The target was an XRE family transcriptional regulator from Campylobacterales: MKDIENLNKDYVQNLYITIGKNVKKIREEKKVSQLALAQAIGHKSVTVISCCEICYKNYHFNIEHLAKIAYVLDVDIEDFFKIK

The starting design was a 93-residue minibinder: GLEEEFRKLLEKVIKEGNADDYTYEIFKLFHELLKEKVKERKGLSDEEVDEEELFELFMKKSSIFLNRFMMKMEKGKANAEEDFNFMKEILNQ

Predicted complex (target, then binder):
């Protein structure tokens, strides 16, 4: 097994940033506002979507968020993990 | 100060017609304004503020503001004076 202390310290944070950016990109390609997305996945708070897209204060999407977003946007959940 | 910066940001966001691209700036100023309000009410220094409690309060209060503001933006009814005054009401609760 690899030694976890050799993992880049920013790796996980950068992964969450990438996920947030991909959600924003795909949401915008589908022409869905942050408010509409929050409503579509049954969230009372648009702030959760908005914070997670930019990782404000390290707030980030969890798996439940991503599964619901992928469903309502009609994309594969792995599309949020693509590095471009 | 911070209130004038927030009012100017709202004017800019409304003029450009796109709140989704300004959420970082909105959050940063709202978070700082909320922190100053909490410090004033409790007589705290910066170091005495519990940042985790502040963040939880920020999530609740900004949600109330942002849900209404974004809905008004989508309906073409956002108004910088009205929305700024609503922000101040939320911070005072």
């Amino acid at each position: 097994m690899k030694d976890i202390e050799n993992l880049n310290k920013d790796y996980v944070q950068n992964l969450y940033i990438t996920i947030g950016k991909n959600v924003k990109k795909i949401r915008e390609e589908k022409k869905v506002s942050q408010l509409a997305l929050a409503q579509a996945i049954g969230h009372k708070s648009v702030t959760v979507i908005s914070c997670c897209e930019i990782c404000y204060k390290n707030y980030h999407f969890n798996i439940e968020h991503l599964a619901k977003i992928a469903y309502v946007l009609d994309v594969d959940i792995e599309d949020f993990f693509k590095i471009k | 100060g911070l209130e004038e910066e927030f009012r100017k940001l709202l004017e800019k966001v409304i003029k450009e017609g796109n709140a989704d691209d300004y959420t970082y700036e909105i959050f940063k100023l709202f978070h700082e304004l909320l922190k100053e309000k909490v410090k004033e009410r409790k007589g705290l220094s910066d170091e005495e503020v519990d940042e985790e409690e502040l963040f939880e309060l920020f999530m609740k209060k900004s949600s109330i503001f942002l849900n209404r503001f974004m809905m008004k933006m989508e309906k073409g009814k956002a108004n910088a004076e009205e929305d700024f005054n609503f922000m101040k009401e939320i911070l005072n609760q």

The site ran from target R27 and Q34, across a stretch of mostly small side chains from S45 to C51, to I54 and a loop carrying Y56, K57 and Y59. The binder lay against it with its second and third helices. Every verdict on binding here came from assessing computed structures, so neither structures nor outcomes were measured.

The first design carried D20N and L66M, and it was predicted to bind about as well as the start. In helix 2, N20 gave up the salt bridge to target R27 but kept the hydrogen bond to the backbone of target Q34. In helix 3, M66 only grazed target V46, against which leucine had packed. The salt bridge seemed dispensable in this setting, and the starting sequence remained the working design.

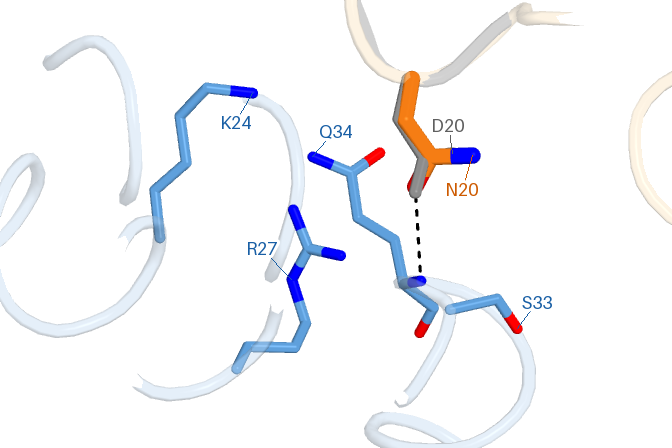
D20N is shown with the old side chain in gray, the new one in orange, and target K24, R27, S33 and Q34 in blue. These views use one predicted model apiece and draw its polar contacts as dashes; the text follows the consensus of the predictions, so the two can differ.

With S63E and M70Q, both in helix 3, the modelled interaction got weaker. Glutamate rested against target S45 without the hydrogen bond that serine had made. Q70 stayed on target V46 and added a hydrogen bond to Q34, while binder D21 lost its salt bridge to target K24. The new bond apparently did not cover the losses.

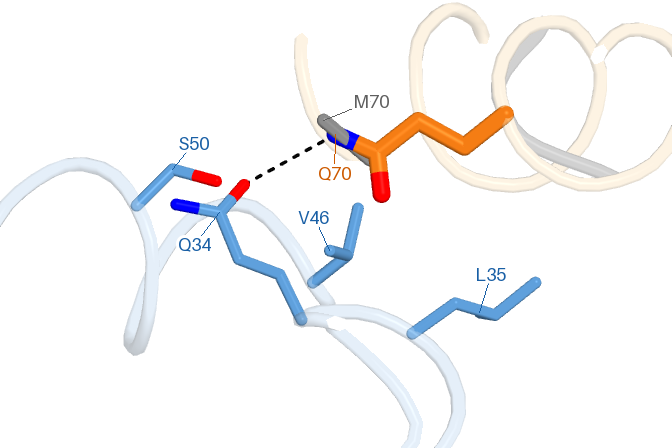
M70Q is shown with target Q34, L35, V46 and S50.

A design with H31L and L66H was predicted to bind worse. Binder H31, in helix 2, had hydrogen-bonded to target Y56 and packed against Y56 and K57, whereas leucine kept only the Y56 packing. H66 gained a hydrogen bond to target T47, but the backbone of binder S63 lost its own bond to that residue, and binder M70 left target V46.

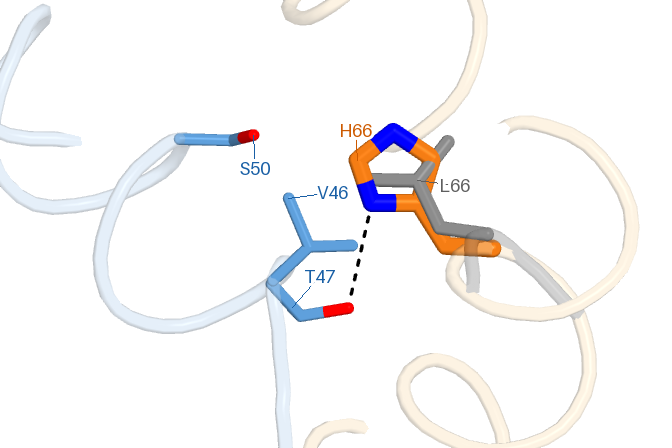
L66H is shown beside target V46, T47 and S50.

F27V, F58M and I90V together were expected to make a far stronger binder. In helix 2, F27 had spread across target T47, S50, C51, I54 and Y56, while valine touched just T47 and Y56. M58 in helix 3 kept the packing on target Y56, and position 90 in helix 4 had no steady target contact. Binder T23 moved its packing from target S50 to Q34, where it also formed a hydrogen bond, and binder D20 picked up target S33. Removing aromatic bulk may have let helix 2 settle more comfortably, though no single substitution could take the credit. This became the working design.

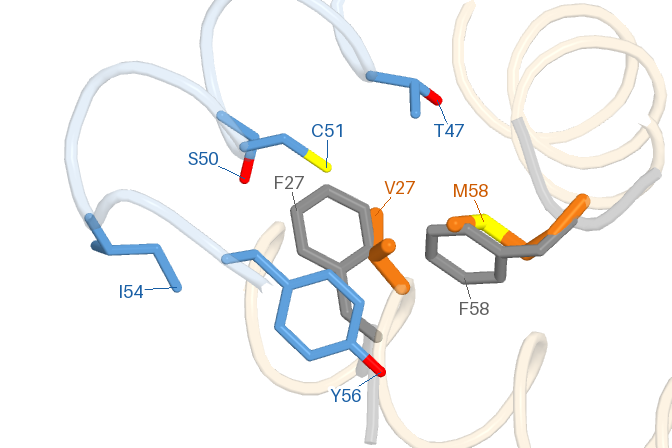
F27V and F58M are shown with target T47, S50, C51, I54 and Y56.

On that background, H31V and N67M made the modelled interaction much weaker. Valine hardly reached target Y56 and lost histidine's hydrogen bond to it. In helix 3, N67 had lain against target S45 and bonded to the V46 backbone, whereas methionine merely brushed target K44. Each substitution replaced a hydrogen-bonding side chain with a nonpolar one, a likely source of the loss.

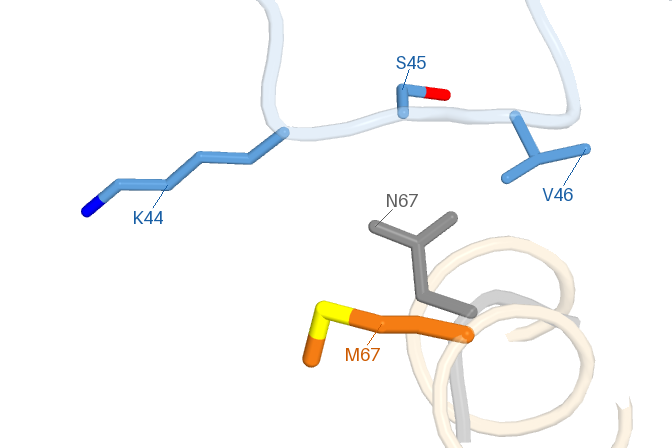
N67M is shown next to target K44, S45 and V46.

The combination of K28A, F55Y and L66F was predicted to bind far worse. Binder K28 had leaned on target Y56 from helix 2, and alanine was almost out of reach. Y55 in helix 3 kept phenylalanine's contacts with target Y56, K57 and Y59, and F66 kept leucine's with target V46 and T47. Binder Y24 lost its backbone hydrogen bond to target S50, but these modest changes did not fully explain so large a drop.

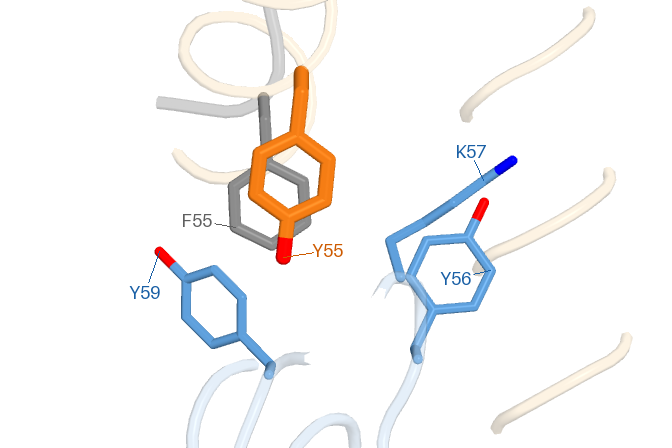
F55Y is shown against target Y56, K57 and Y59.

Next came H31F, M59Y and S62H, expected to give a much weaker binder. F31 still packed on target Y56 and K57 but could not form histidine's hydrogen bond. In helix 3, M59 had reached target T47, V48, C51 and Y59, and the tyrosine replacing it kept only T47 and V48. H62 still bonded to target T47, though the backbone bond at that position was gone. Rigid rings probably fitted this surface less well than a flexible methionine and a small serine.

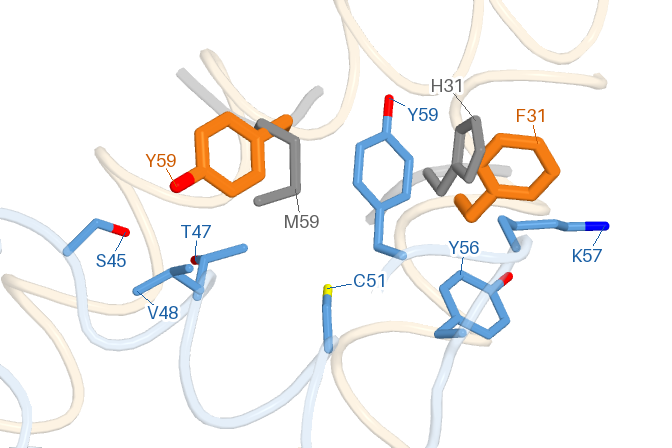
M59Y and H31F are shown with target T47, V48, C51, Y56, K57 and Y59.

The modelled interaction got far weaker with K28V and L66N. Valine preserved the contact with target Y56, while N66 exchanged leucine's packing on target V46 and T47 for a hydrogen bond to T47. Binder V27 also lost touch with target T47. A polar bond appeared to be a poor replacement for nonpolar cover on this patch.

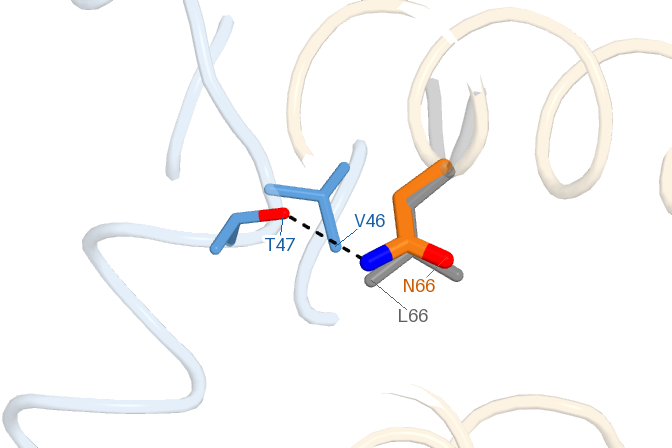
L66N is shown with target V46 and T47.

V27P with S63D was predicted to bind much worse. Proline only skimmed target T47, S50 and C51 and no longer packed on Y56. Lacking a backbone amide hydrogen, it may also have disturbed helix 2. D63 kept a hydrogen bond to target S45 but lost the one from its backbone to target T47, and binder M59 came away from target C51.

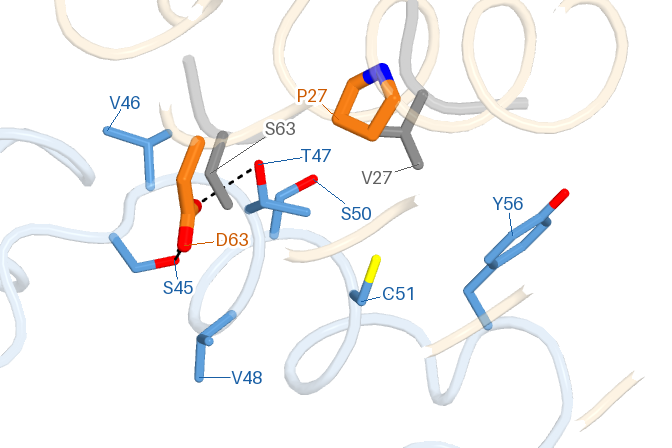
S63D and V27P are shown among target S45, T47, S50, C51 and Y56.

E16S, V27L and M58F gave what was expected to be a weaker binder. Position 16, in helix 1, made no steady target contact. L27 reached target S50 and C51 in place of T47, and both it and the restored F58 packed on target Y56. Binder T23 shifted its packing from target Q34 back to S50, and binder D20 left target S33. This partial return to the starting arrangement supported the idea that less bulk at 27, 58 or both had helped.

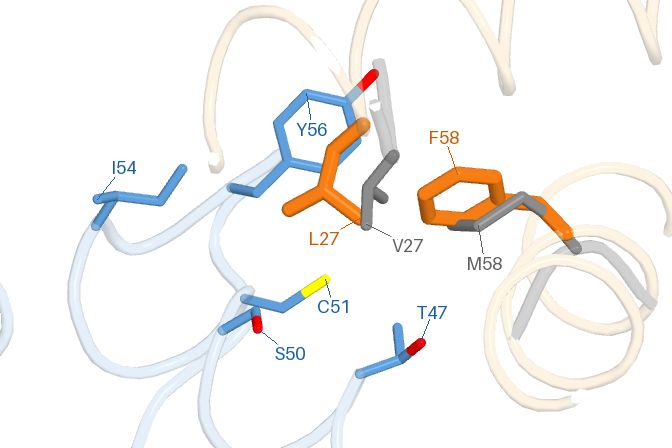
V27L and M58F are shown with target T47, S50, C51, I54 and Y56.

When S62K and E74Q were introduced in helix 3, the modelled interaction got much weaker. Binder S62 had sat against target T47 and hydrogen-bonded to it, and binder E74 had bonded to target S33. The variant could not be placed reliably on the target, so its contacts were unknown. Lysine may simply have been too long for the space serine occupied.

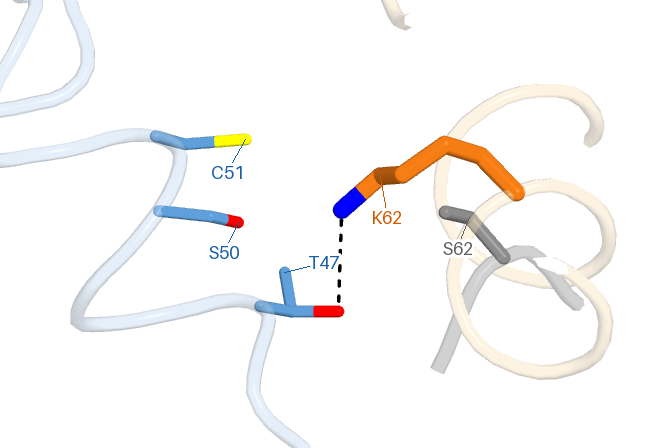
S62K is shown near target T47, S50 and C51.

A design carrying Y24L, K28I and F55Y was predicted to bind far worse. In helix 2, L24 kept tyrosine's contacts with target S50 and I54 and added Y56, which binder I28 also touched. Binder Y55 lost target Y56, and binder D21 lost its salt bridge to target K24. As before, F55Y came with a replacement of K28, so their effects could not be separated.

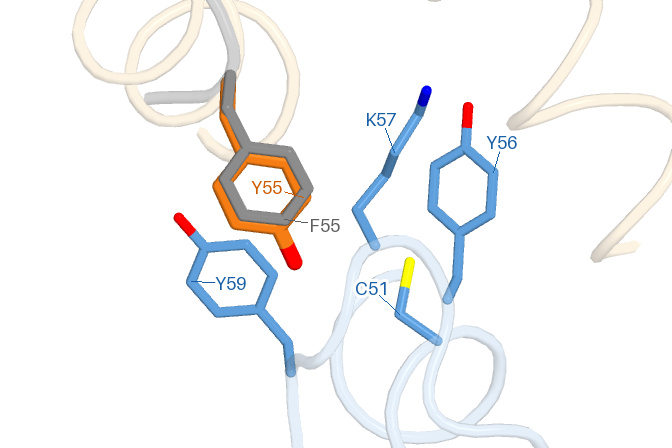
F55Y is shown with target C51, Y56, K57 and Y59.

S63E and M70Q were then tried on the current working design, and the result was expected to be a weaker binder. Q70 kept methionine's packing on target L35 and V46, while E63 again lost the hydrogen bond to target S45. The same loss on both backgrounds suggested that serine suited this spot, although a cost from Q70 remained possible.

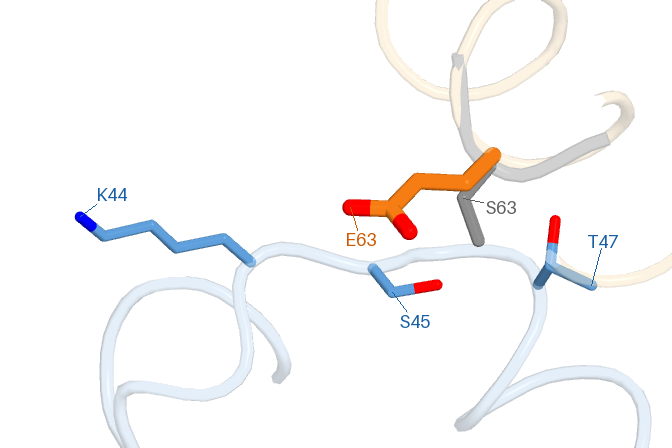
S63E is shown beside target K44, S45 and T47.

With A19P and Y24N, the design was predicted to bind better. N24 kept its backbone hydrogen bond to target S50 and its packing on target I54, and its side chain now bonded to the hydroxyl and backbone of that serine. A short amide seemed well matched to this small polar partner. P19 had no steady target contact, but it lay near the start of helix 2, where proline is more easily tolerated, and may have contributed. Binder M71 gained target L35, while binder D21 and E74 lost their links to target K24 and S33, respectively. Both substitutions passed into the working design.

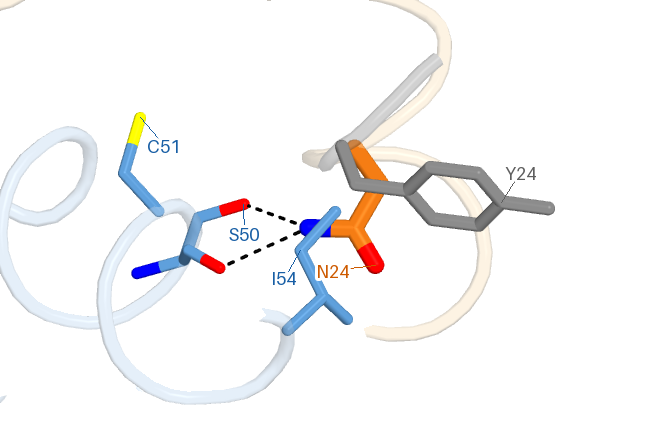
Y24N is shown with target S50, C51 and I54.

D20T, M59Q and S63P made the modelled interaction far weaker, and no trustworthy placement emerged. The substitutions removed the charge that had paired with target R27, put a polar amide where methionine had packed around target V48 and C51, and replaced the serine bonded to target S45 and T47. Proline within helix 3 was a plausible culprit, but any of them could have contributed.

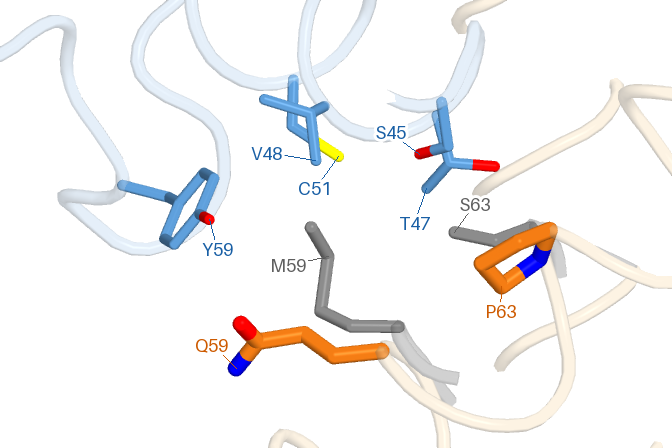
M59Q and S63P, laid onto the earlier design's pose, are shown with target S45, T47, V48, C51 and Y59.

The pair F55D and L66Y was expected to yield a much weaker binder. Binder F55 had packed on target Y56, K57 and Y59, and binder L66 on target V46. The new complex was too uncertain to read contacts from, though a short, charged aspartate seemed unlikely to stand in for a ring against the target's tyrosines.

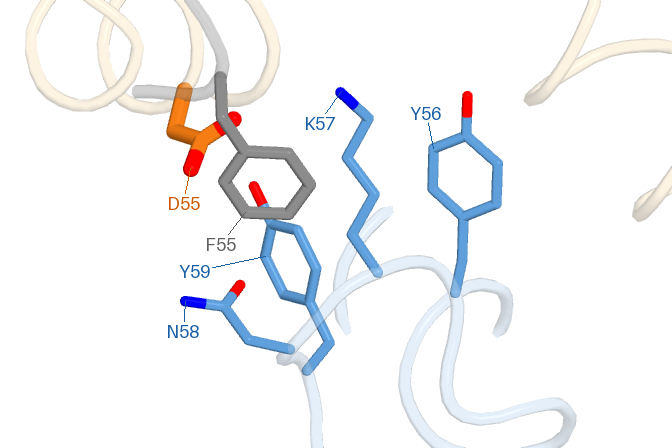
F55D is shown with target Y56, K57, N58 and Y59.

A design combining F55M, L66S and M70Y was predicted to bind much worse. M55 still touched target Y56, K57 and Y59, and Y70 still lay on target L35 and V46, but S66 scarcely met that valine. Binder T23 also lost its packing on target Q34 and its hydrogen bond to S50. Thinner nonpolar contact at 66 was one reasonable explanation.

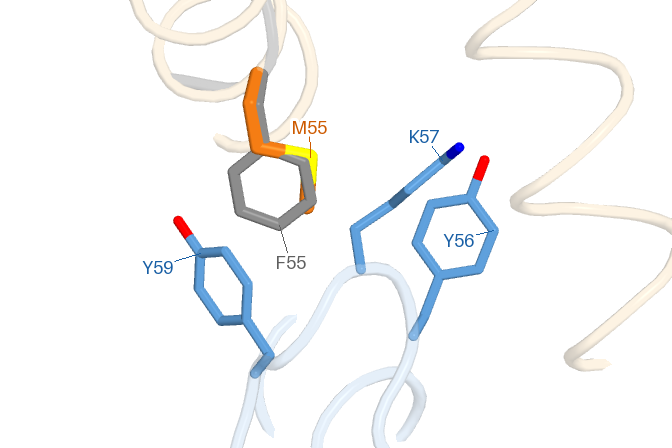
F55M is shown against target Y56, K57 and Y59.

With I26F, D50E and F55D, the modelled interaction got far weaker. Neither binder position 26, in helix 2, nor 50, in a loop, made steady target contact before or after. D55 lost target Y56 and only grazed K57 and Y59, and binder N24 lost its bond to the backbone of target S50. The missing ring was the most direct explanation, though indirect effects of the other substitutions were possible.

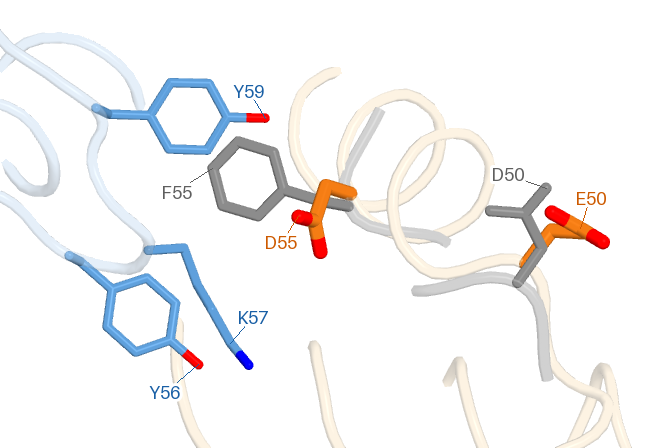
F55D and D50E are shown with target Y56, K57 and Y59.

The best design overall carried A19P, Y24N, F27V, F58M and I90V, and was predicted to bind far better than the start, with a confidently modelled interface: GLEEEFRKLLEKVIKEGNPDDYTNEIVKLFHELLKEKVKERKGLSDEEVDEEELFELMMKKSSIFLNRFMMKMEKGKANAEEDFNFMKEVLNQ

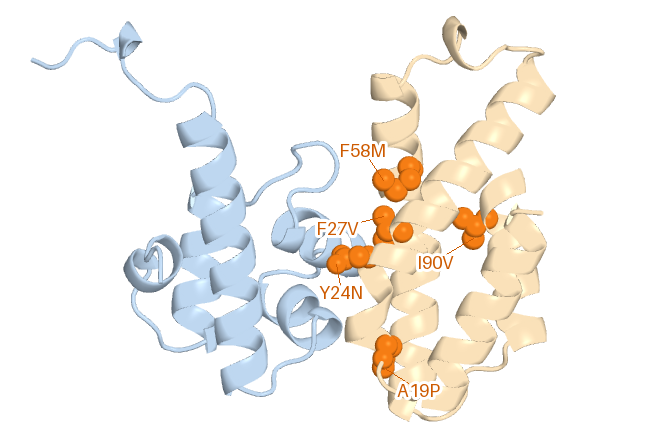
The whole final complex is shown with the target in pale blue, the binder in pale orange, and the side chains that differ from the start as orange spheres.

Since substitutions always came in groups, the preferences at single positions were inferences. Along binder helix 2, the predictions favored compact side chains: valine at 27 against target T47 and Y56, asparagine at 24 bonding to target S50, and D20 and T23 against target Q34. Around the target's Y56 loop, they favored phenylalanine at 55, methionine at 58, lysine at 28 and a hydrogen-bonding histidine at 31.

Over target S45 to C51, the predictions favored nonpolar, nonaromatic side chains at binder 59, 66 and 70, alongside small hydrogen-bonding ones, namely serine at 62 and 63 and asparagine at 67. They went against designs with more bulk at 27 and 58, large residues at 62, acidic residues at 55 or 63, nonpolar replacements at 31, polar or aromatic residues at 66, or proline in the body of either contact helix.